Side-chain swaps in a minibinder against OrgB

The starting design is a 65-residue, three-helix minibinder that cannot be placed with any confidence on its target, the oxygen-regulated invasion protein OrgB from Pseudomonadota. All structures and binding outcomes here are computed, and none are measured.

Target: MLRDAEQQAESLRQHGYQAGYQQGILDALQHVAAYLAASQAMAWHWKEQLDKHARAMLAAAVEHPDTLLLVIDEWLRGQKRADATLQLTLPKSARAHKARLMALLAEHWPSSIQLDYHSEPHCIMRCGDQLAEFAPELYVEPASRQLQQCLDELPKDCRNISDQALRNWIAQWEQQVSRIAVMEPIRD

Starting binder: SSERSIQTLTKILIMVILKNYELSLDEEKDKELKEIVRMVIAYLVENDEDFARIYRDLEKMIRER

The two are predicted to dock like this:
Amino acid sequence: MLRDAEQQAESLRQHGYQAGYQQGILDALQHVAAYLAASQAMAWHWKEQLDKHARAMLAAAVEHPDTLLLVIDEWLRGQKRADATLQLTLPKSARAHKARLMALLAEHWPSSIQLDYHSEPHCIMRCGDQLAEFAPELYVEPASRQLQQCLDELPKDCRNISDQALRNWIAQWEQQVSRIAVMEPIRD
Amino acid sequence: SSERSIQTLTKILIMVILKNYELSLDEEKDKELKEIVRMVIAYLVENDEDFARIYRDLEKMIRER
């Protein structure tokens, strides 16, 4: 492998330069790979956190004031303008949100409104002969499946976020490598 | 009508979950998770007219809190 003393000396200098350059590239590639793996693991962790708490979040979302207001508003958008009294039977917990509810209803319903409360977790909406019931158990499984389907598509979109963060990290790393090349051993 | 209303209610639940989860996350400590949840919301809004309408209504209600 080695030749005469002069070729041997030149070969050792070239090998040392190549080894140092190759090690710098390998270190950068290792940081990039670790960053990509951490980004994928982070997205998987967040999906697991959402799946783990999905039932509790769905149960809380059913009783959340924003859900109740959005459900009633969506149902009212489907009603024709009518002279009929709007009858709402709501869970007792919804009493705390009466003022917001009445403000919303006043925007969309010109006729009289009757609010009742009951001890059940569902709400009942009645206008004339039309009746709608919002019962949480009817929606927990469909919402969980649809949410999981949306989350299963997330890795594609996370790759785009990871690519941008990766580009920023590479730019910062290239700056650090430049400092190292000029001023050995400064790293910070 | 009733089945369409049920499908819309499912989307309401999903959007309320995602937006309130996003709001519960700290901008600094939970930055990457918060951004991923924002991307999920944006994906749904960009690809479904029901989610887009629900998102706008929800944002209005949040501003009025």

Each variant is built on the best design so far, called the reference, and compared with it. Swaps are always in the binder.

In the variant with I6→R and I36→Y, predicted binding is far stronger than in the starting design. The binder now has a defined seat: R6 on helix 1 rests against target Y139, and Y36 on helix 2 meets target A43, W46 and K47. An aromatic ring plausibly suits the tryptophan and the lysine's hydrocarbon stem, but neither swap can take the credit alone. Both enter the reference.

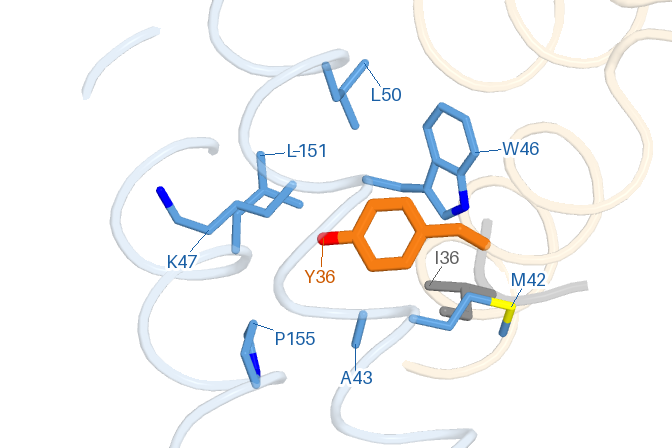
I36→Y near target A43, W46 and K47, with the old side chain gray, the new one orange and target residues blue. Dashes in these pictures mark polar contacts in a single prediction; the text goes by what most predictions agree on, which may be fewer bonds.

Next is D57→K, and predicted affinity improves. On helix 3, the aspartate forms a salt bridge with target R77 but sits close to the negative target D73. Lysine turns that repulsion into a salt bridge, lies against target L70 and hydrogen bonds to target H108. Binder M61 also reaches target D66. Relief of the charge conflict is a likely contributor, and K57 is kept.

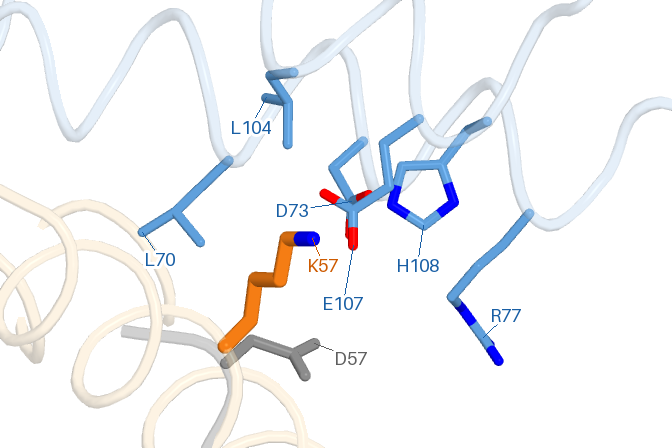
D57→K beside target L70, D73, R77 and H108.

Should I12→V and Y36→F be adopted, the target is expected to be held far more weakly. On helix 1, valine keeps target L70 and V71 but trades T67 for E74. F36 leaves the target's W46 patch for L154 and W169, and binder L9, L13 and V16 lose contacts too. The tyrosine hydroxyl may help position helix 2, though a paired change cannot establish that. Neither swap is kept.

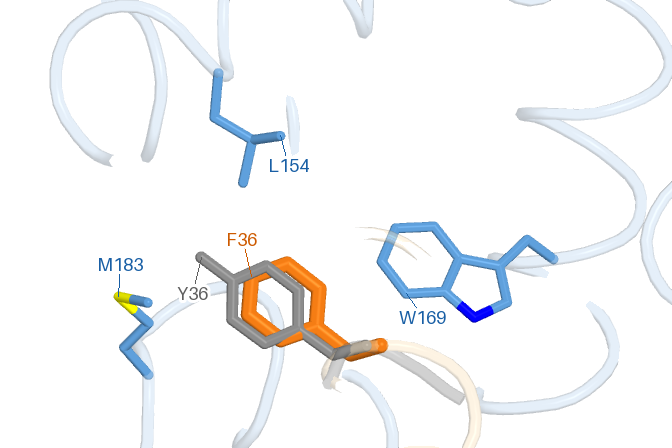
Y36→F with target L154, W169 and M183, the old binder laid onto the new pose.

With L9→F, modelled binding is about as strong as in the reference. Leucine and phenylalanine both nestle against target V71, F134 and Y139, so this hydrophobic patch seems to accept either shape. Further along helix 1, binder V16 and N20 lose touch with target D66, while binder K57 gains a salt bridge to target E74. The reference keeps leucine.

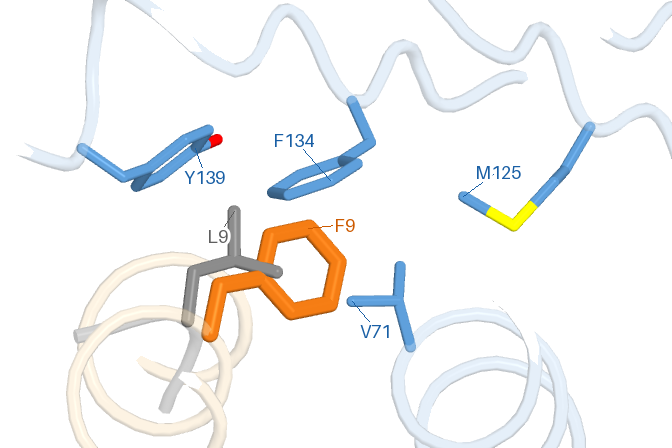
L9→F among target V71, M125, F134 and Y139.

For I17→Y, predicted affinity is roughly maintained. Tyrosine preserves the isoleucine's contacts with target M57 and L58 and extends to L147. However, binder Y21 loses target M57, and binder N20 loses its hydrogen bond to target D66. The gains and losses may cancel, and the swap is not carried forward.

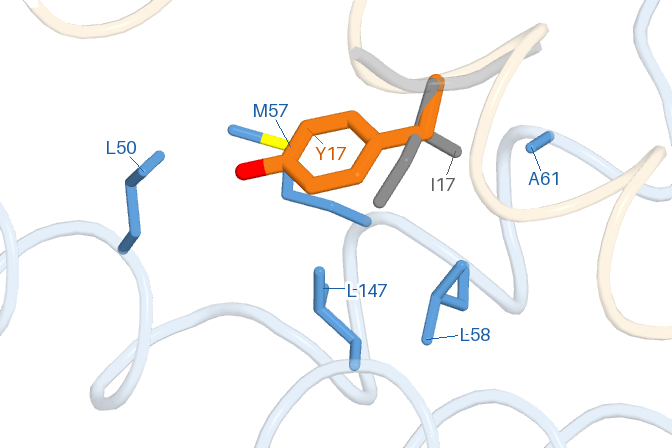
I17→Y near target M57, L58 and L147.

Make the swap L13→T, and the predicted hold on the target is far weaker. From the middle of helix 1, leucine fits against target A61, V62, Y139 and A143. The shorter, more polar threonine only grazes that region and no longer reaches Y139, which probably leaves the hydrophobic surface poorly filled in this setting. The reference stands.

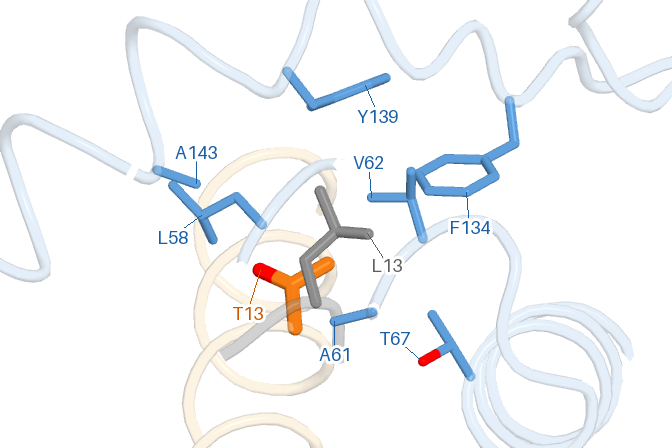
L13→T facing target A61, V62, Y139 and A143.

In the variant with I12→T and Y21→F, computed binding is weaker than in the reference. F21 touches target L50 and M57 just as tyrosine does, whereas T12 retains target L70 but loses T67 and V71. That points toward lost hydrophobic packing at position 12, although the swaps are not separated. Both are dropped.

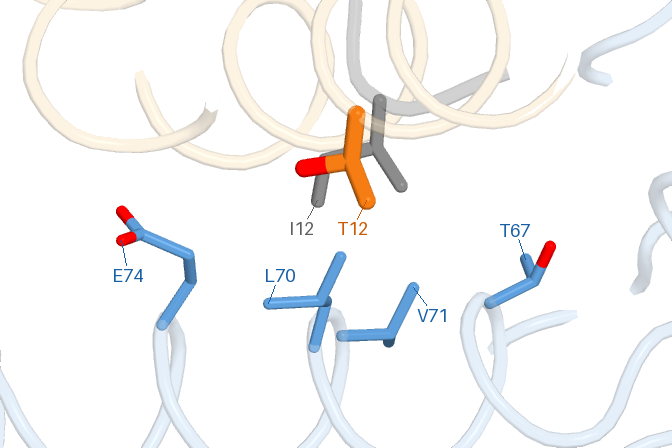
I12→T beside target T67, L70, V71 and E74.

Next comes Y36→E, and predicted affinity worsens sharply. Where tyrosine lies against target A43, W46 and K47, glutamate finds no lasting partner. The binder shifts, and even its T10 on helix 1 loses target Y139, P142 and Q146. A carboxylate is presumably a poor substitute for a broad ring, despite the target lysine in that patch. Y36 stays.

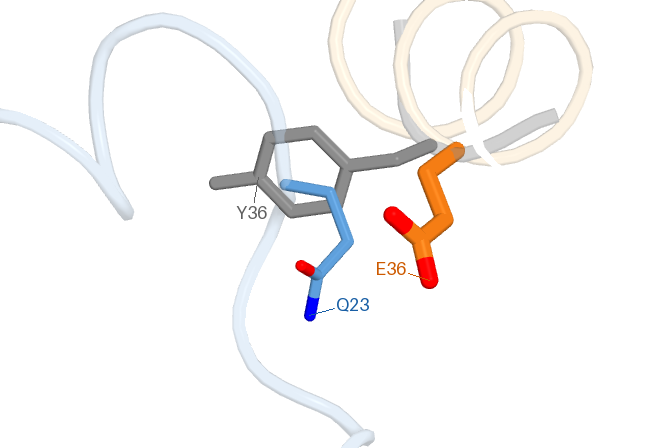
Y36→E with target Q23, the old binder overlaid on the new pose.

Should Y36→Q be adopted, the target is predicted to be held more weakly. Glutamine gives up the tyrosine's patch and merely brushes target N160. Binder Y43 picks up target P155 and a hydrogen bond to the backbone of target E153, apparently too little to compensate. A neutral polar group does not seem to replace the ring, so the reference is unchanged.

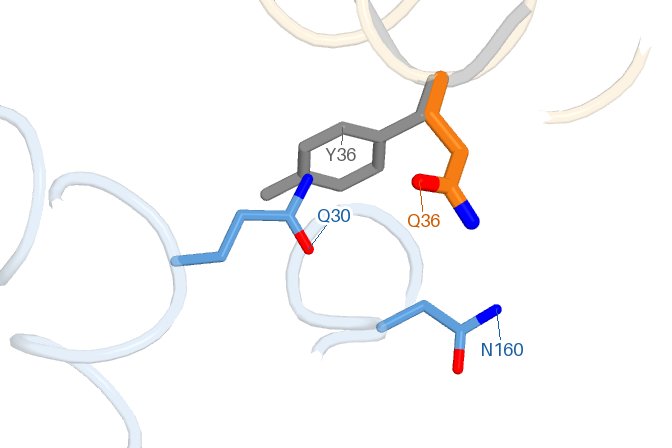
Y36→Q with target Q30 and N160, the old binder overlaid on the new pose.

In the I17→A variant, modelled binding is stronger than in the reference. Alanine still touches target M57 and L58. Binder V16 trades target D66 for A61, and the hydrogen bond from binder N20 moves from target D66 to H64. A small side chain may let helix 1 settle better, and alanine favors helices more than isoleucine does. Since tyrosine is tolerated here, simple crowding is an unlikely explanation. A17 joins the reference.

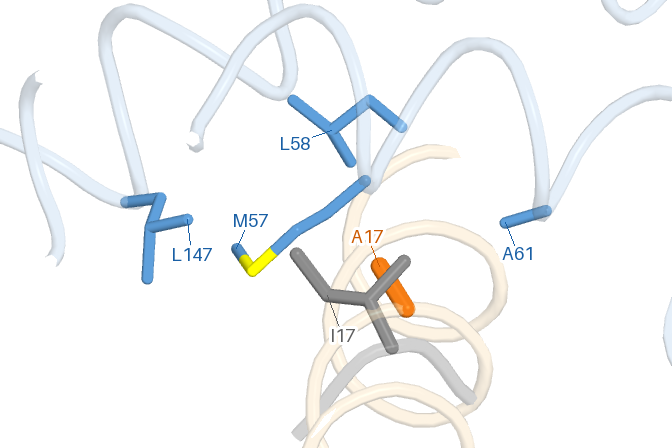
I17→A near target M57, L58, A61 and L147.

With L18→E, predicted affinity worsens. Leucine rests on target L147, while glutamate has no stable contact. The pose moves, separating binder Y21, L33 and Y36 from target L50, W46 and K47 respectively. The likely cause is the cost of putting a charge where two leucines meet. L18 is retained.

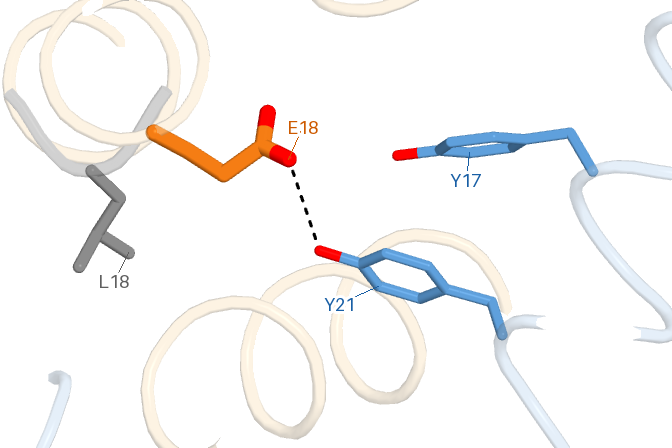
L18→E with the target's Y17 and Y21, the old binder laid onto the new pose.

Adopt T10→V, and the expected hold is about equally tight. Both side chains touch target Y139, P142 and A143, and valine replaces the hydrogen bond to target Q146 with simple packing. The two are nearly the same shape, which suggests that fit matters more here than the hydroxyl. The reference keeps T10.

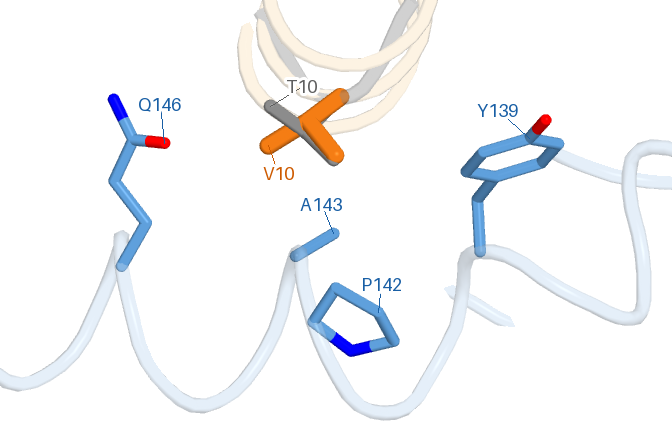
T10→V against target Y139, P142, A143 and Q146.

In the variant combining L9→F and L13→T, predicted binding is stronger than in the reference. F9 keeps target V71, F134 and Y139 and now also reaches W75 and M125. T13 gives up the leucine's contacts with target A61 and Y139 but sits against V62 and A143. Binder V16 and R53 gain target T67 and E74 respectively.

Separately, these swaps are predicted to be neutral and very harmful. They lie one helical turn apart, so the smaller residue may let the larger ring seat more deeply. However, both single swaps were made before I17→A, so the alanine may also contribute. The pair is carried forward.

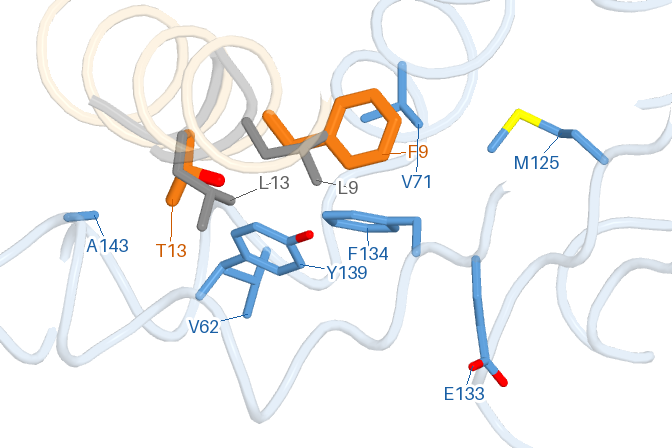
L9→F and L13→T among target V62, V71, M125, F134, Y139 and A143.

For I12→R, computed affinity falls steeply. Isoleucine covers target T67, L70, V71 and E74. Arginine loses T67 but adds a salt bridge to E74, while binder T8, F9 and Y21 lose target E74, M125 and H53 respectively. The ion pair probably cannot pay for a long, charged side chain on a largely hydrophobic surface. I12 stays.

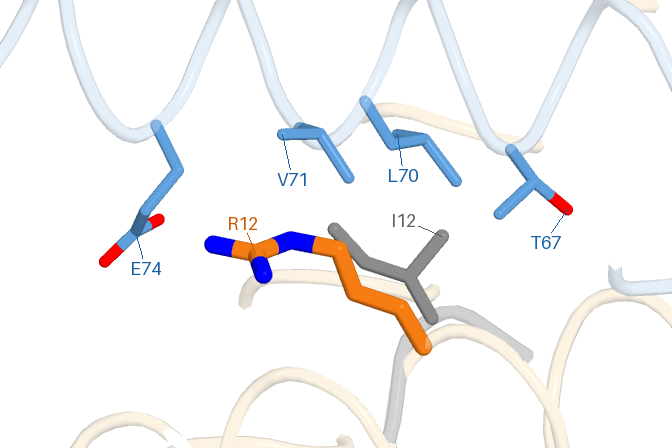
I12→R beside target T67, L70, V71 and E74.

Should T13→Y be adopted, the modelled hold on the target is weaker. Tyrosine keeps target V62 and A143, adds T67, F134 and Y139, and hydrogen bonds to the backbone of target P136. Yet binder F9, V16 and Y36 lose target M125, T67 and L50 respectively. The ring may compete with F9 for space, gaining its own contacts at others' expense. T13 is retained.

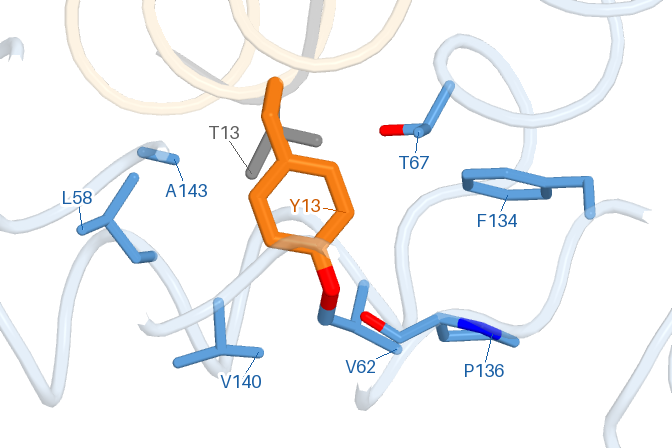
T13→Y among target V62, T67, F134, P136 and A143.

In the L44→E variant, predicted binding is about as strong as in the reference. Either side chain on helix 2 touches target C150. Unlike position 18, this site accepts a charge, perhaps because the carboxylate can stay in water while its stem makes the contact. The swap is not kept.

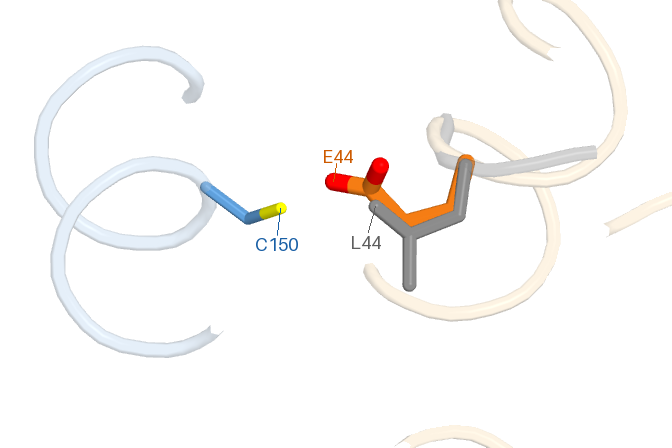
L44→E next to target C150.

With I12→V alone, predicted affinity is essentially maintained. Valine loses target E74 but holds T67, L70 and V71, apparently the contacts that matter. This makes Y36→F the likelier culprit in the earlier pair, although the reference has changed since. Binder K57 also loses its salt bridges to target D73 and E74 without clear cost, so those may be dispensable. The reference keeps isoleucine.

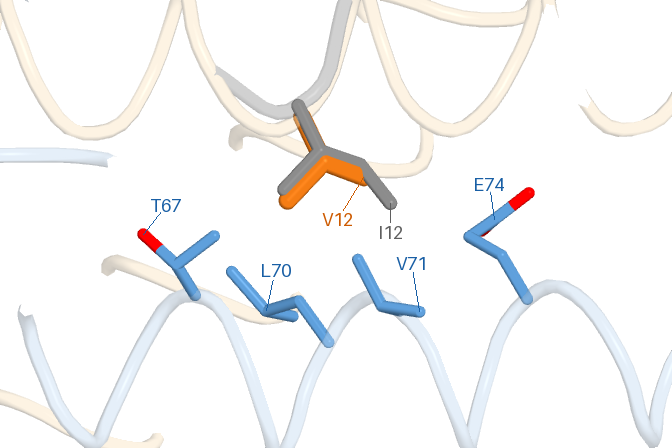
I12→V beside target T67, L70, V71 and E74.

Make the swaps Y21→L and K57→Y, and the target is expected to be held more weakly. L21 keeps target M57 but no longer reaches L50 or H53. Y57 retains target L70 but cannot form the salt bridges to D73 and E74. Binder Y43 and R53 also lose target D157 and E74 respectively. Either swap could be responsible, and neither is kept.

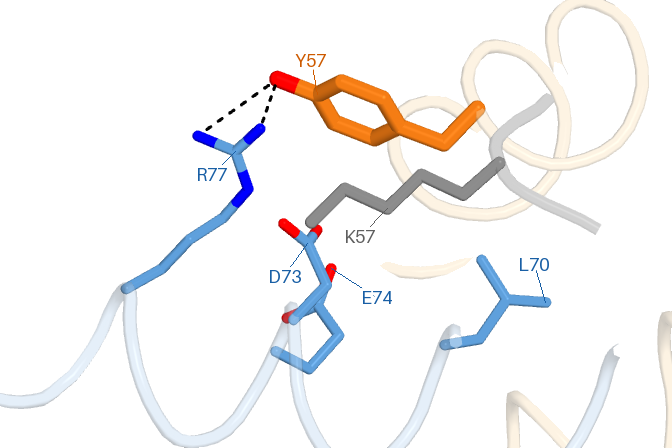
K57→Y near target L70, D73, E74 and R77.

The best design overall carries I6→R, L9→F, L13→T, I17→A, I36→Y and D57→K. It has a confidently modelled interface and is predicted to bind far better than the start.

Final binder: SSERSRQTFTKITIMVALKNYELSLDEEKDKELKEYVRMVIAYLVENDEDFARIYRKLEKMIRER

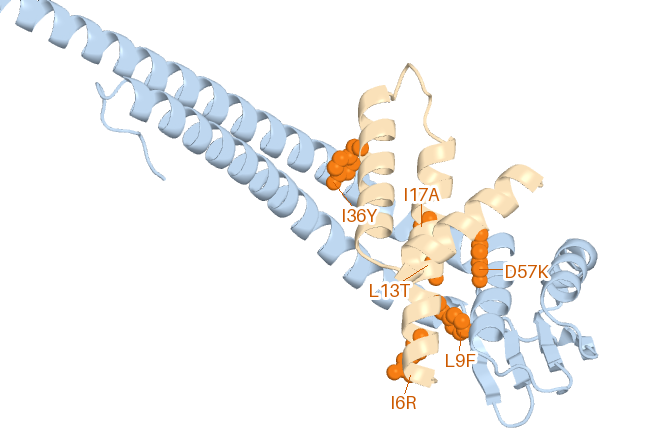
The whole final complex, with the target pale blue, the binder pale orange and side chains that differ from the start as orange spheres.

Against OrgB, the predictions favor a largely hydrophobic face on binder helix 1. That means an aromatic F9 against target W75, F134 and Y139, paired with a compact T13 and a small A17. Treat those as a set, since threonine fares badly alongside L9 and I17. Binder position 12 suits isoleucine or valine against target T67, L70 and V71, and position 18 suits leucine against target L147. Binder R6 and Y21 extend this face, though neither is tested alone.

On helix 2, the predictions favor tyrosine at position 36, against target W46 and K47. On helix 3, they prefer lysine to aspartate at position 57, near the acidic target D73. Binder positions 10 and 44 are more forgiving, accepting valine and glutamate respectively. The modelled choices to avoid are arginine at 12, glutamate at 18, glutamate or glutamine at 36, and a bulky tyrosine at 13 beside F9, even where the swap offers a new salt bridge or hydrogen bond.